# Substitutions in a minibinder against a bacterial universal stress protein

Target, a bacterial universal stress protein: MYKRILVPIDLQQDDRARRLGLNRAVELCRFYHAKLFALTVVPDMGMPIVAHYFPEDAGDKIVAEAETMLHEMVDSYIPDDIEVQHLVAQGSIYRRILRMAEKVDADLIVMPAHRMKLQDYLLGSNTAKVVRHAPCSVLVVRCDNDDCYELYEQNG

Starting binder: MSEEERRRRRARRALRALREAMEEMGAEVDKKEPPVLPLEPDASDEEVERLLEKLLALAPGDVLVKVDPDGIIFSLPPDGLEVRIRRRKR

Predicted structure:
Amino acid sequence: MYKRILVPIDLQQDDRARRLGLNRAVELCRFYHAKLFALTVVPDMGMPIVAHYFPEDAGDKIVAEAETMLHEMVDSYIPDDIEVQHLVAQGSIYRRILRMAEKVDADLIVMPAHRMKLQDYLLGSNTAKVVRHAPCSVLVVRCDNDDCYELYEQNG
Amino acid sequence: MSEEERRRRRARRALRALREAMEEMGAEVDKKEPPVLPLEPDASDEEVERLLEKLLALAPGDVLVKVDPDGIIFSLPPDGLEVRIRRRKR
């Protein structure tokens, strides 16, 4: 069914949440024999460390550093049998995700939801806007583990 | 009871709770078709987000959201339960 799967990756996100989204995207790519598009978006203010170091041409330097970081992370987490294309964009996170989904003709976007300790979920501003405006299907990945049950069953 | 059996029982309870919540929200329920949640034409992004968060809290797992010309479709893989949210016409 799905052939072109976009997974946005926040390079500064908590490792556990990042791994859950990536692992789910990899599972889908294997099942459907799909191509994976790994996208990181550099926010408008960029990465402060890189911007501080190269102020006069920070835009190009920030994108290049993000590309390097993305390649290293993909090599660490994504198996060699998955066809992966690395993508970096700069600007508004949700808008660049939507724009890139159109540009690469993605038919699925994999987005996270953040679990709160009391069974509540928060989509976060970017996930909510992507879900509402996506040109294709969006898989919202939630924390599917025992943390929810442990909080629920604190009586034990 | 196996881990898979516990997961399936959780999923059934979650699906039942989701159907009940949708009925309380005014869903049009036909047992042969997916439930339809009406959405006002001027519903805000915040109203949509709150609805999505409620569905996520009740879902047994990941939620697949599909864009449809008439609205938004929520699907709960692997069971395939669909919930349609449609904007009312003016």

None of these binders has been made or assayed, so all structures and binding effects are predictions.

## I72W

Binder I72, on strand 3, has no lasting contact with the target. With tryptophan there, computed binding goes up sharply, and this mutant becomes the running best. W72 lies against target R132 and hydrogen-bonds to the backbone of target V131. The indole probably helps by offering reach, a flat face and an NH donor, all of which isoleucine lacks.

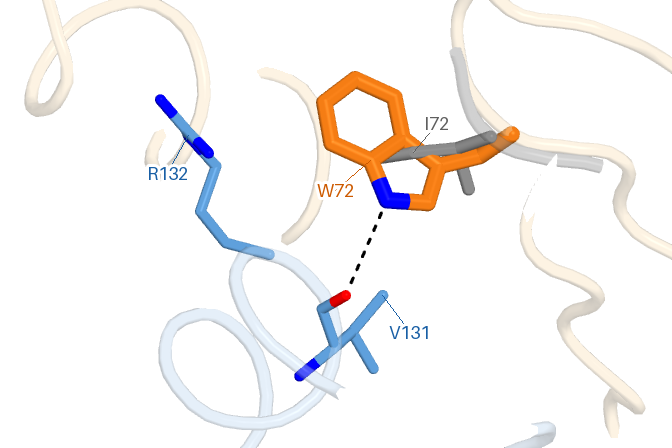
I72W beside target V131 and R132, with the old side chain gray, the new one orange and target residues blue. Only one of the repeated predictions is pictured each time, with dashes for its possible hydrogen bonds; the discussion ignores those that don't recur across predictions.

## V65A

On strand 2, binder V65 touches target V131 and pairs its backbone with target V138. Alanine leaves computed binding about level and is not kept. The backbone bond survives, and binder F74 now meets target V131, which may make up for the lost packing.

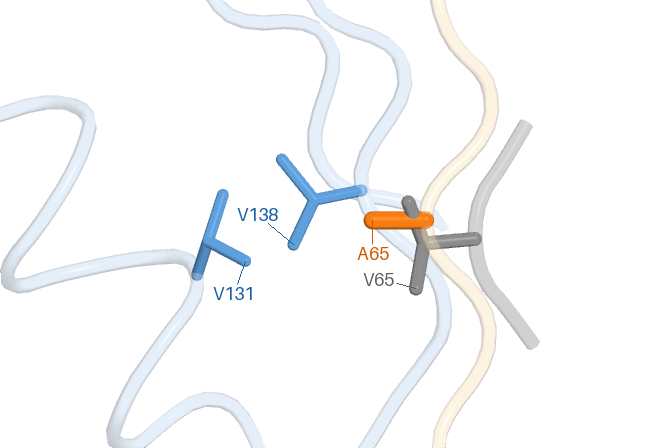
V65A with target V131 and V138.

## E3Q, A57V, L64R and V65L

Binder E3, on helix 1, sits near the like charge of target E150, and binder A57, on helix 2, grazes target R142. Binder L64 and V65 rest on target L139 and V131, respectively. Computed binding goes down steeply for this mutant.

The binder shifts, and its L52 comes off target V131 and R132. Binder L65 keeps valine's contacts, while R64 leaves target L139 for Y2 and S137. Lost hydrophobic packing is a plausible cause, though no single substitution can be blamed.

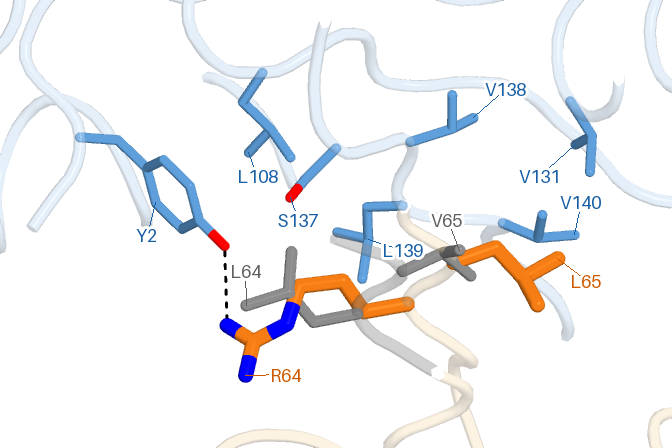
L64R and V65L among target Y2, V131, S137, V138 and L139.

## V48Y, P60H, D62Q and V63Y

Binder V48, on helix 2, leans on target R132, while the binder's loop residue P60 has no regular partner. Binder D62 forms a salt bridge with target R24, touches target V141 and hydrogen-bonds to the backbone of target R142. Its neighbour V63 pairs with the backbone of target V140. Together, the substitutions send computed binding far down.

Binder Q62 still hydrogen-bonds to target R24 but gives up aspartate's other interactions. Both tyrosines find packing, yet the binder moves and its L52 again loses target V131 and R132. Added bulk, the missing charge or both could be responsible.

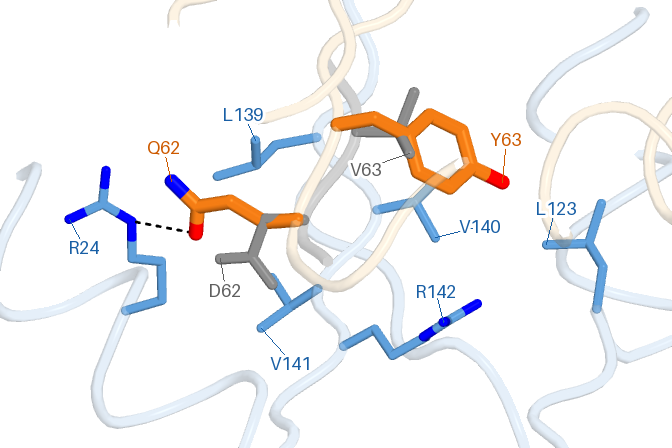
D62Q and V63Y with target R24, V140, V141 and R142.

## L56A

From helix 2, binder L56 presses on target V140, and its backbone hydrogen-bonds to target R142. Computed binding goes down with alanine. The backbone bond remains, but A56 touches target L123 instead of V140, suggesting that leucine's length is needed to cover that valine.

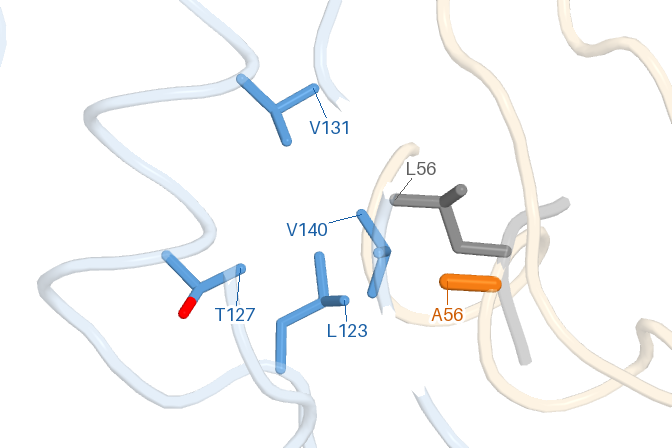
L56A near target L123, T127, V131 and V140.

## E3L, R10L, D62R and L64F

On helix 1, binder E3 is near target E150, and binder R10 forms a salt bridge with target D144. Binder D62 pairs with target R24, and binder L64 covers target L139. Here computed binding goes down heavily, and no reliable placement of the binder emerges. Arginine facing target R24 might be repelled, but there are no contacts to confirm that.

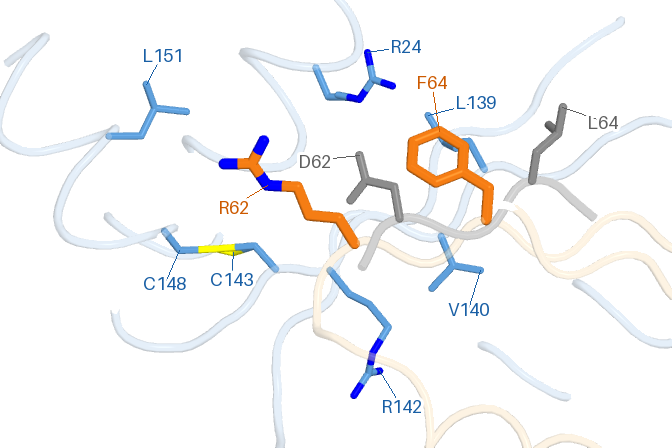
D62R and L64F overlaid on the earlier design's pose, near target R24, L139 and R142.

## K66R

Binder K66, on strand 2, only brushes target S137. Computed binding hardly moves with arginine, so the running best still carries I72W alone. R66 makes the same glancing contact, as might be expected for a conservative swap at the rim.

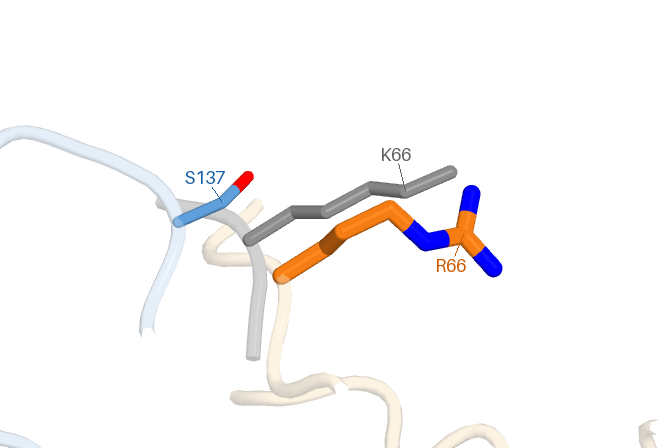
K66R beside target S137.

## L52F, A57E, V63T and P78A

Binder L52, on helix 2, sits against target V131 and R132, and binder A57 skims target R142. Binder V63 pairs with target V140, while binder P78 lies in a loop without stable target contact. Computed binding goes up, and all four substitutions join I72W in the running best.

Binder F52 keeps leucine's partners, T63 preserves the strand pairing, A78 stays uninvolved, and the backbone of E57 hydrogen-bonds to target R142. Binder D45 and E49 now reach target H133, although binder W72 loses its hydrogen bond. Helix 2 may be better seated, but the credit cannot be divided among the substitutions.

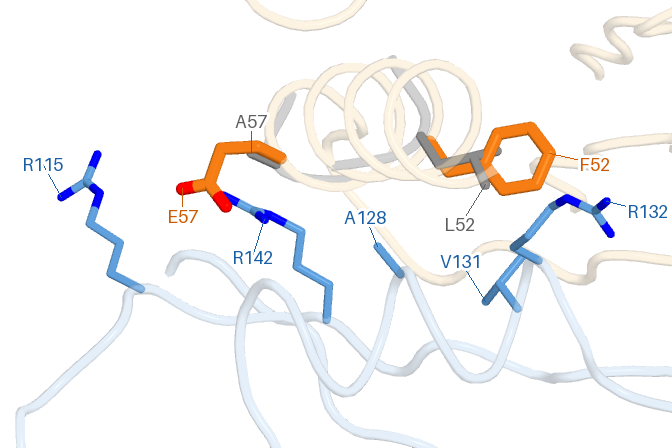
L52F and A57E with target V131, R132 and R142.

## K66N

In the running best, binder K66 lightly touches target Y2 and S137. Asparagine brings no real change in computed binding and is left behind. N66 does hydrogen-bond to target S137, but such a bond may do little more than replace one with water.

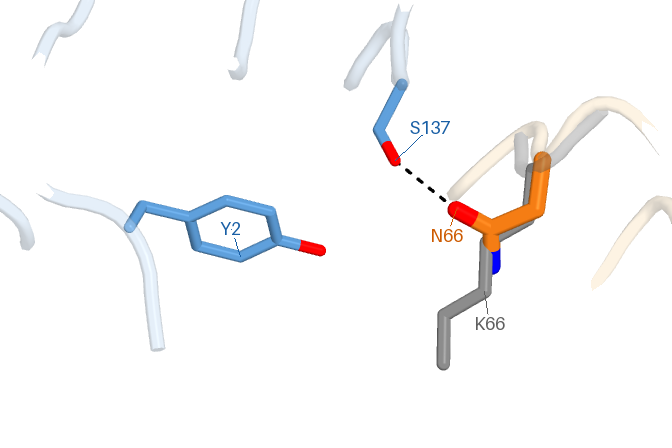
K66N with target Y2 and S137.

## E3N, D45S, L56Y and L64Q

Binder E3 now has no persistent partner, whereas binder D45, on helix 2, forms a salt bridge with target R132 and touches H133. Binder L56 and L64 cover target V140 and L139. The combination takes computed binding a long way down.

Binder S45 loses the salt bridge, Y56 meets target L123 instead of V140, and binder Q64 trades target L139 for a hydrogen bond to Y2. The drop probably reflects several losses, including the same packing that L56A gives up.

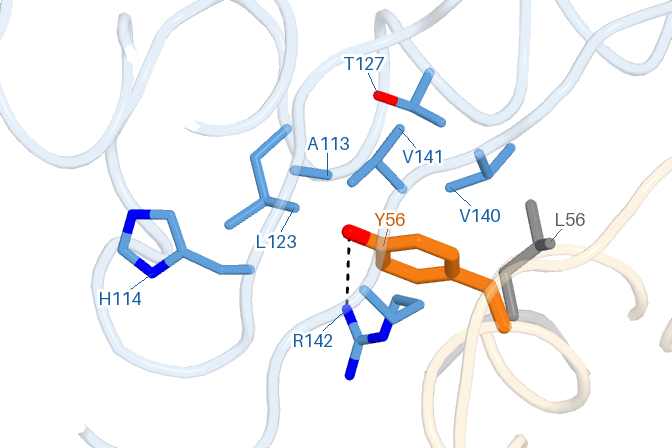
L56Y among target L123, T127, V140 and R142.

## E49K

Binder E49, on helix 2, lies against target K129 and R132, with a salt bridge to the former and a hydrogen bond to target H133. When its charge is reversed, computed binding goes down. K49 retains only packing against target K129, and binder D45 slips off target H133. This basic patch appears to prefer an acidic partner.

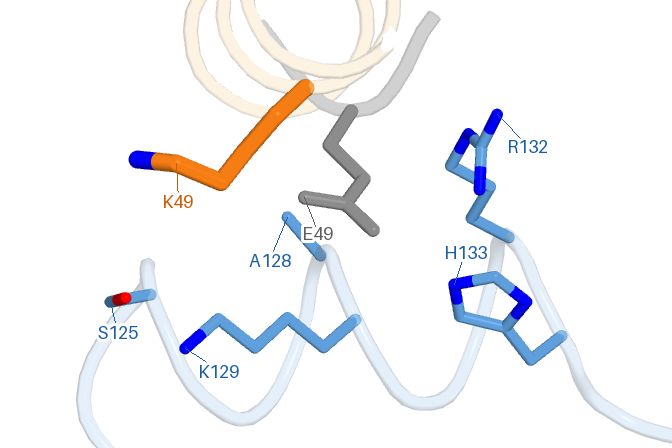
E49K facing target K129, R132 and H133.

## G61V

In the loop before strand 2, binder G61 has only faint contact with target V140 and R142. Valine brings computed binding down. V61 still grazes target R142, so the contacts explain little. Perhaps the loop needs a backbone conformation that glycine adopts more easily.

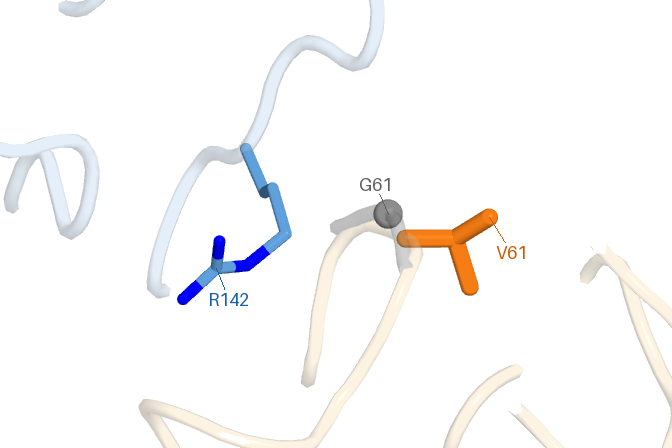
G61V beside target R142.

## D62P

Binder D62 ties the same loop to target R24, V141 and R142. Computed binding goes down with proline, which only skims the surface. The likely cost is the carboxylate, since its salt bridge and hydrogen bond both vanish, though proline may also constrain the loop.

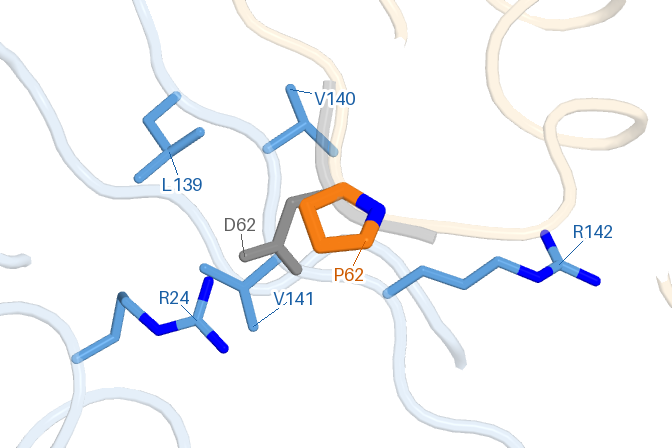
D62P with target R24, V141 and R142.

## R10T, E57Q, D62E and K66I

Binder R10 has no consistent contact at this stage, and binder K66 brushes target Y2 and S137. Binder E57 bonds through its backbone to target R142, while binder D62 holds target R24, V141 and R142. Computed binding goes down by a wide margin, and the binder cannot be placed with confidence. Glutamate keeps the charge and may simply be too long, but that is a guess with the other substitutions present.

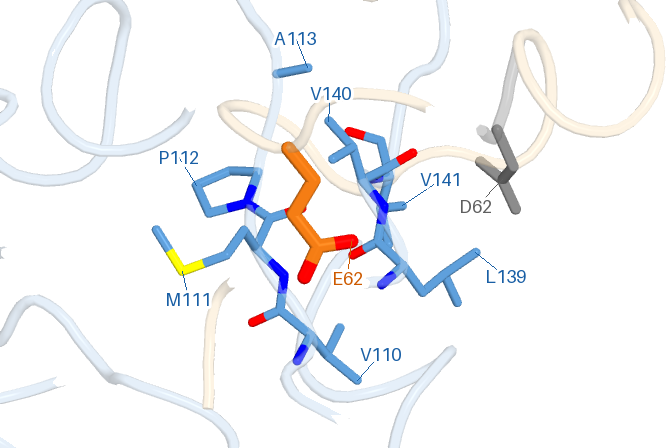
D62E overlaid on the earlier design's pose, near target L139, V140 and V141.

## V67P

Binder V67, on strand 2, is just within reach of target A134 and C136. Computed binding holds roughly steady with proline, and the running best is unchanged. P67 settles against target C136. Proline is probably tolerated because the strand's backbone bonds to the target come from binder positions 63 and 65.

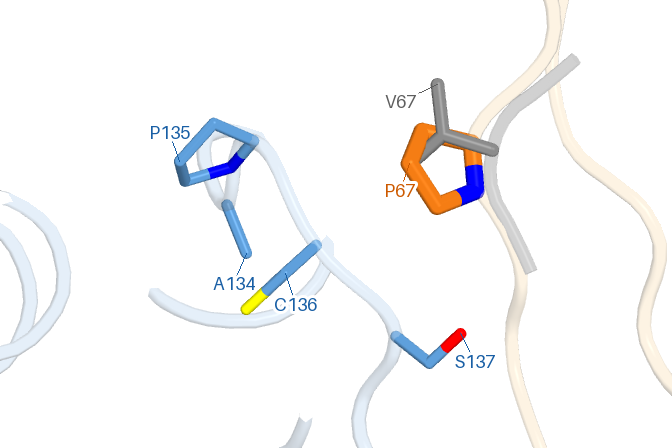
V67P alongside target A134, P135, C136 and S137.

## D62S

This substitution returns to binder D62, with its salt bridge to target R24 and its contacts with target V141 and R142. With serine, computed binding goes down. S62 keeps only the hydrogen bond to the backbone of target R142, which suggests that this bond cannot stand in for aspartate's charge and packing.

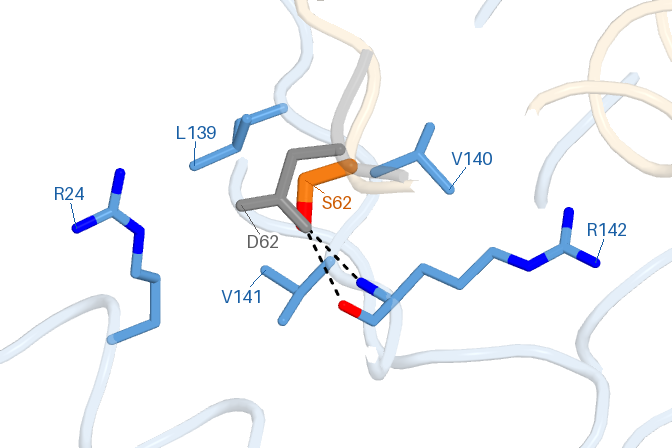
D62S with target R24, V141 and R142.

## The final design: L52F, A57E, V63T, I72W and P78A

The best design overall carries these five substitutions, and its computed binding is far above that of the start.

Final binder: MSEEERRRRRARRALRALREAMEEMGAEVDKKEPPVLPLEPDASDEEVERLFEKLLELAPGDTLVKVDPDGWIFSLPADGLEVRIRRRKR

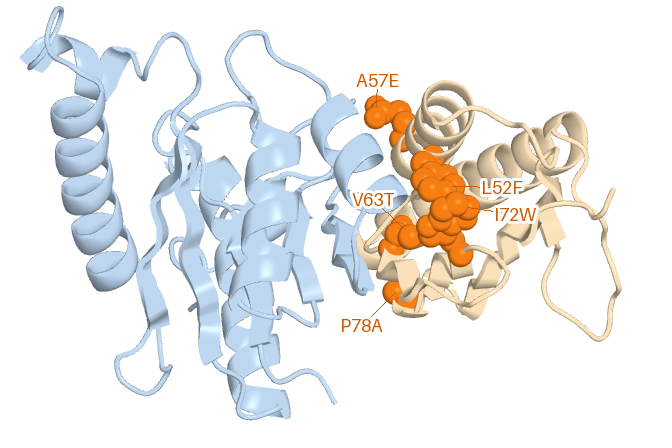
The final complex, with the target pale blue, the binder pale orange and side chains that differ from the start as orange spheres.

The predictions favor a binder that pairs a strand with target V138 and V140 and lays a helix against target K129, V131, R132 and H133. The pairing runs through the backbone of binder positions 63 and 65, leaving some freedom in their side chains. Around target R132, the favored binder residues are tryptophan at 72, the clearest single gain, and a large hydrophobe at 52, although phenylalanine there is tested only alongside other substitutions. Binder leucines at 56 and 64 cover target V140 and L139.

Acidic side chains suit the target's basic ones: binder D62 faces target R24, binder E49 faces target K129 and, on less direct evidence, binder D45 helps at target R132. Binder positions 66 and 67 tolerate the changes tried, without benefit. On the binder, the predictions argue against replacing D62, reversing the charge at 49, shortening L56 or putting valine in place of G61. Replacing L64 also looks risky, though that evidence comes only from combined mutants.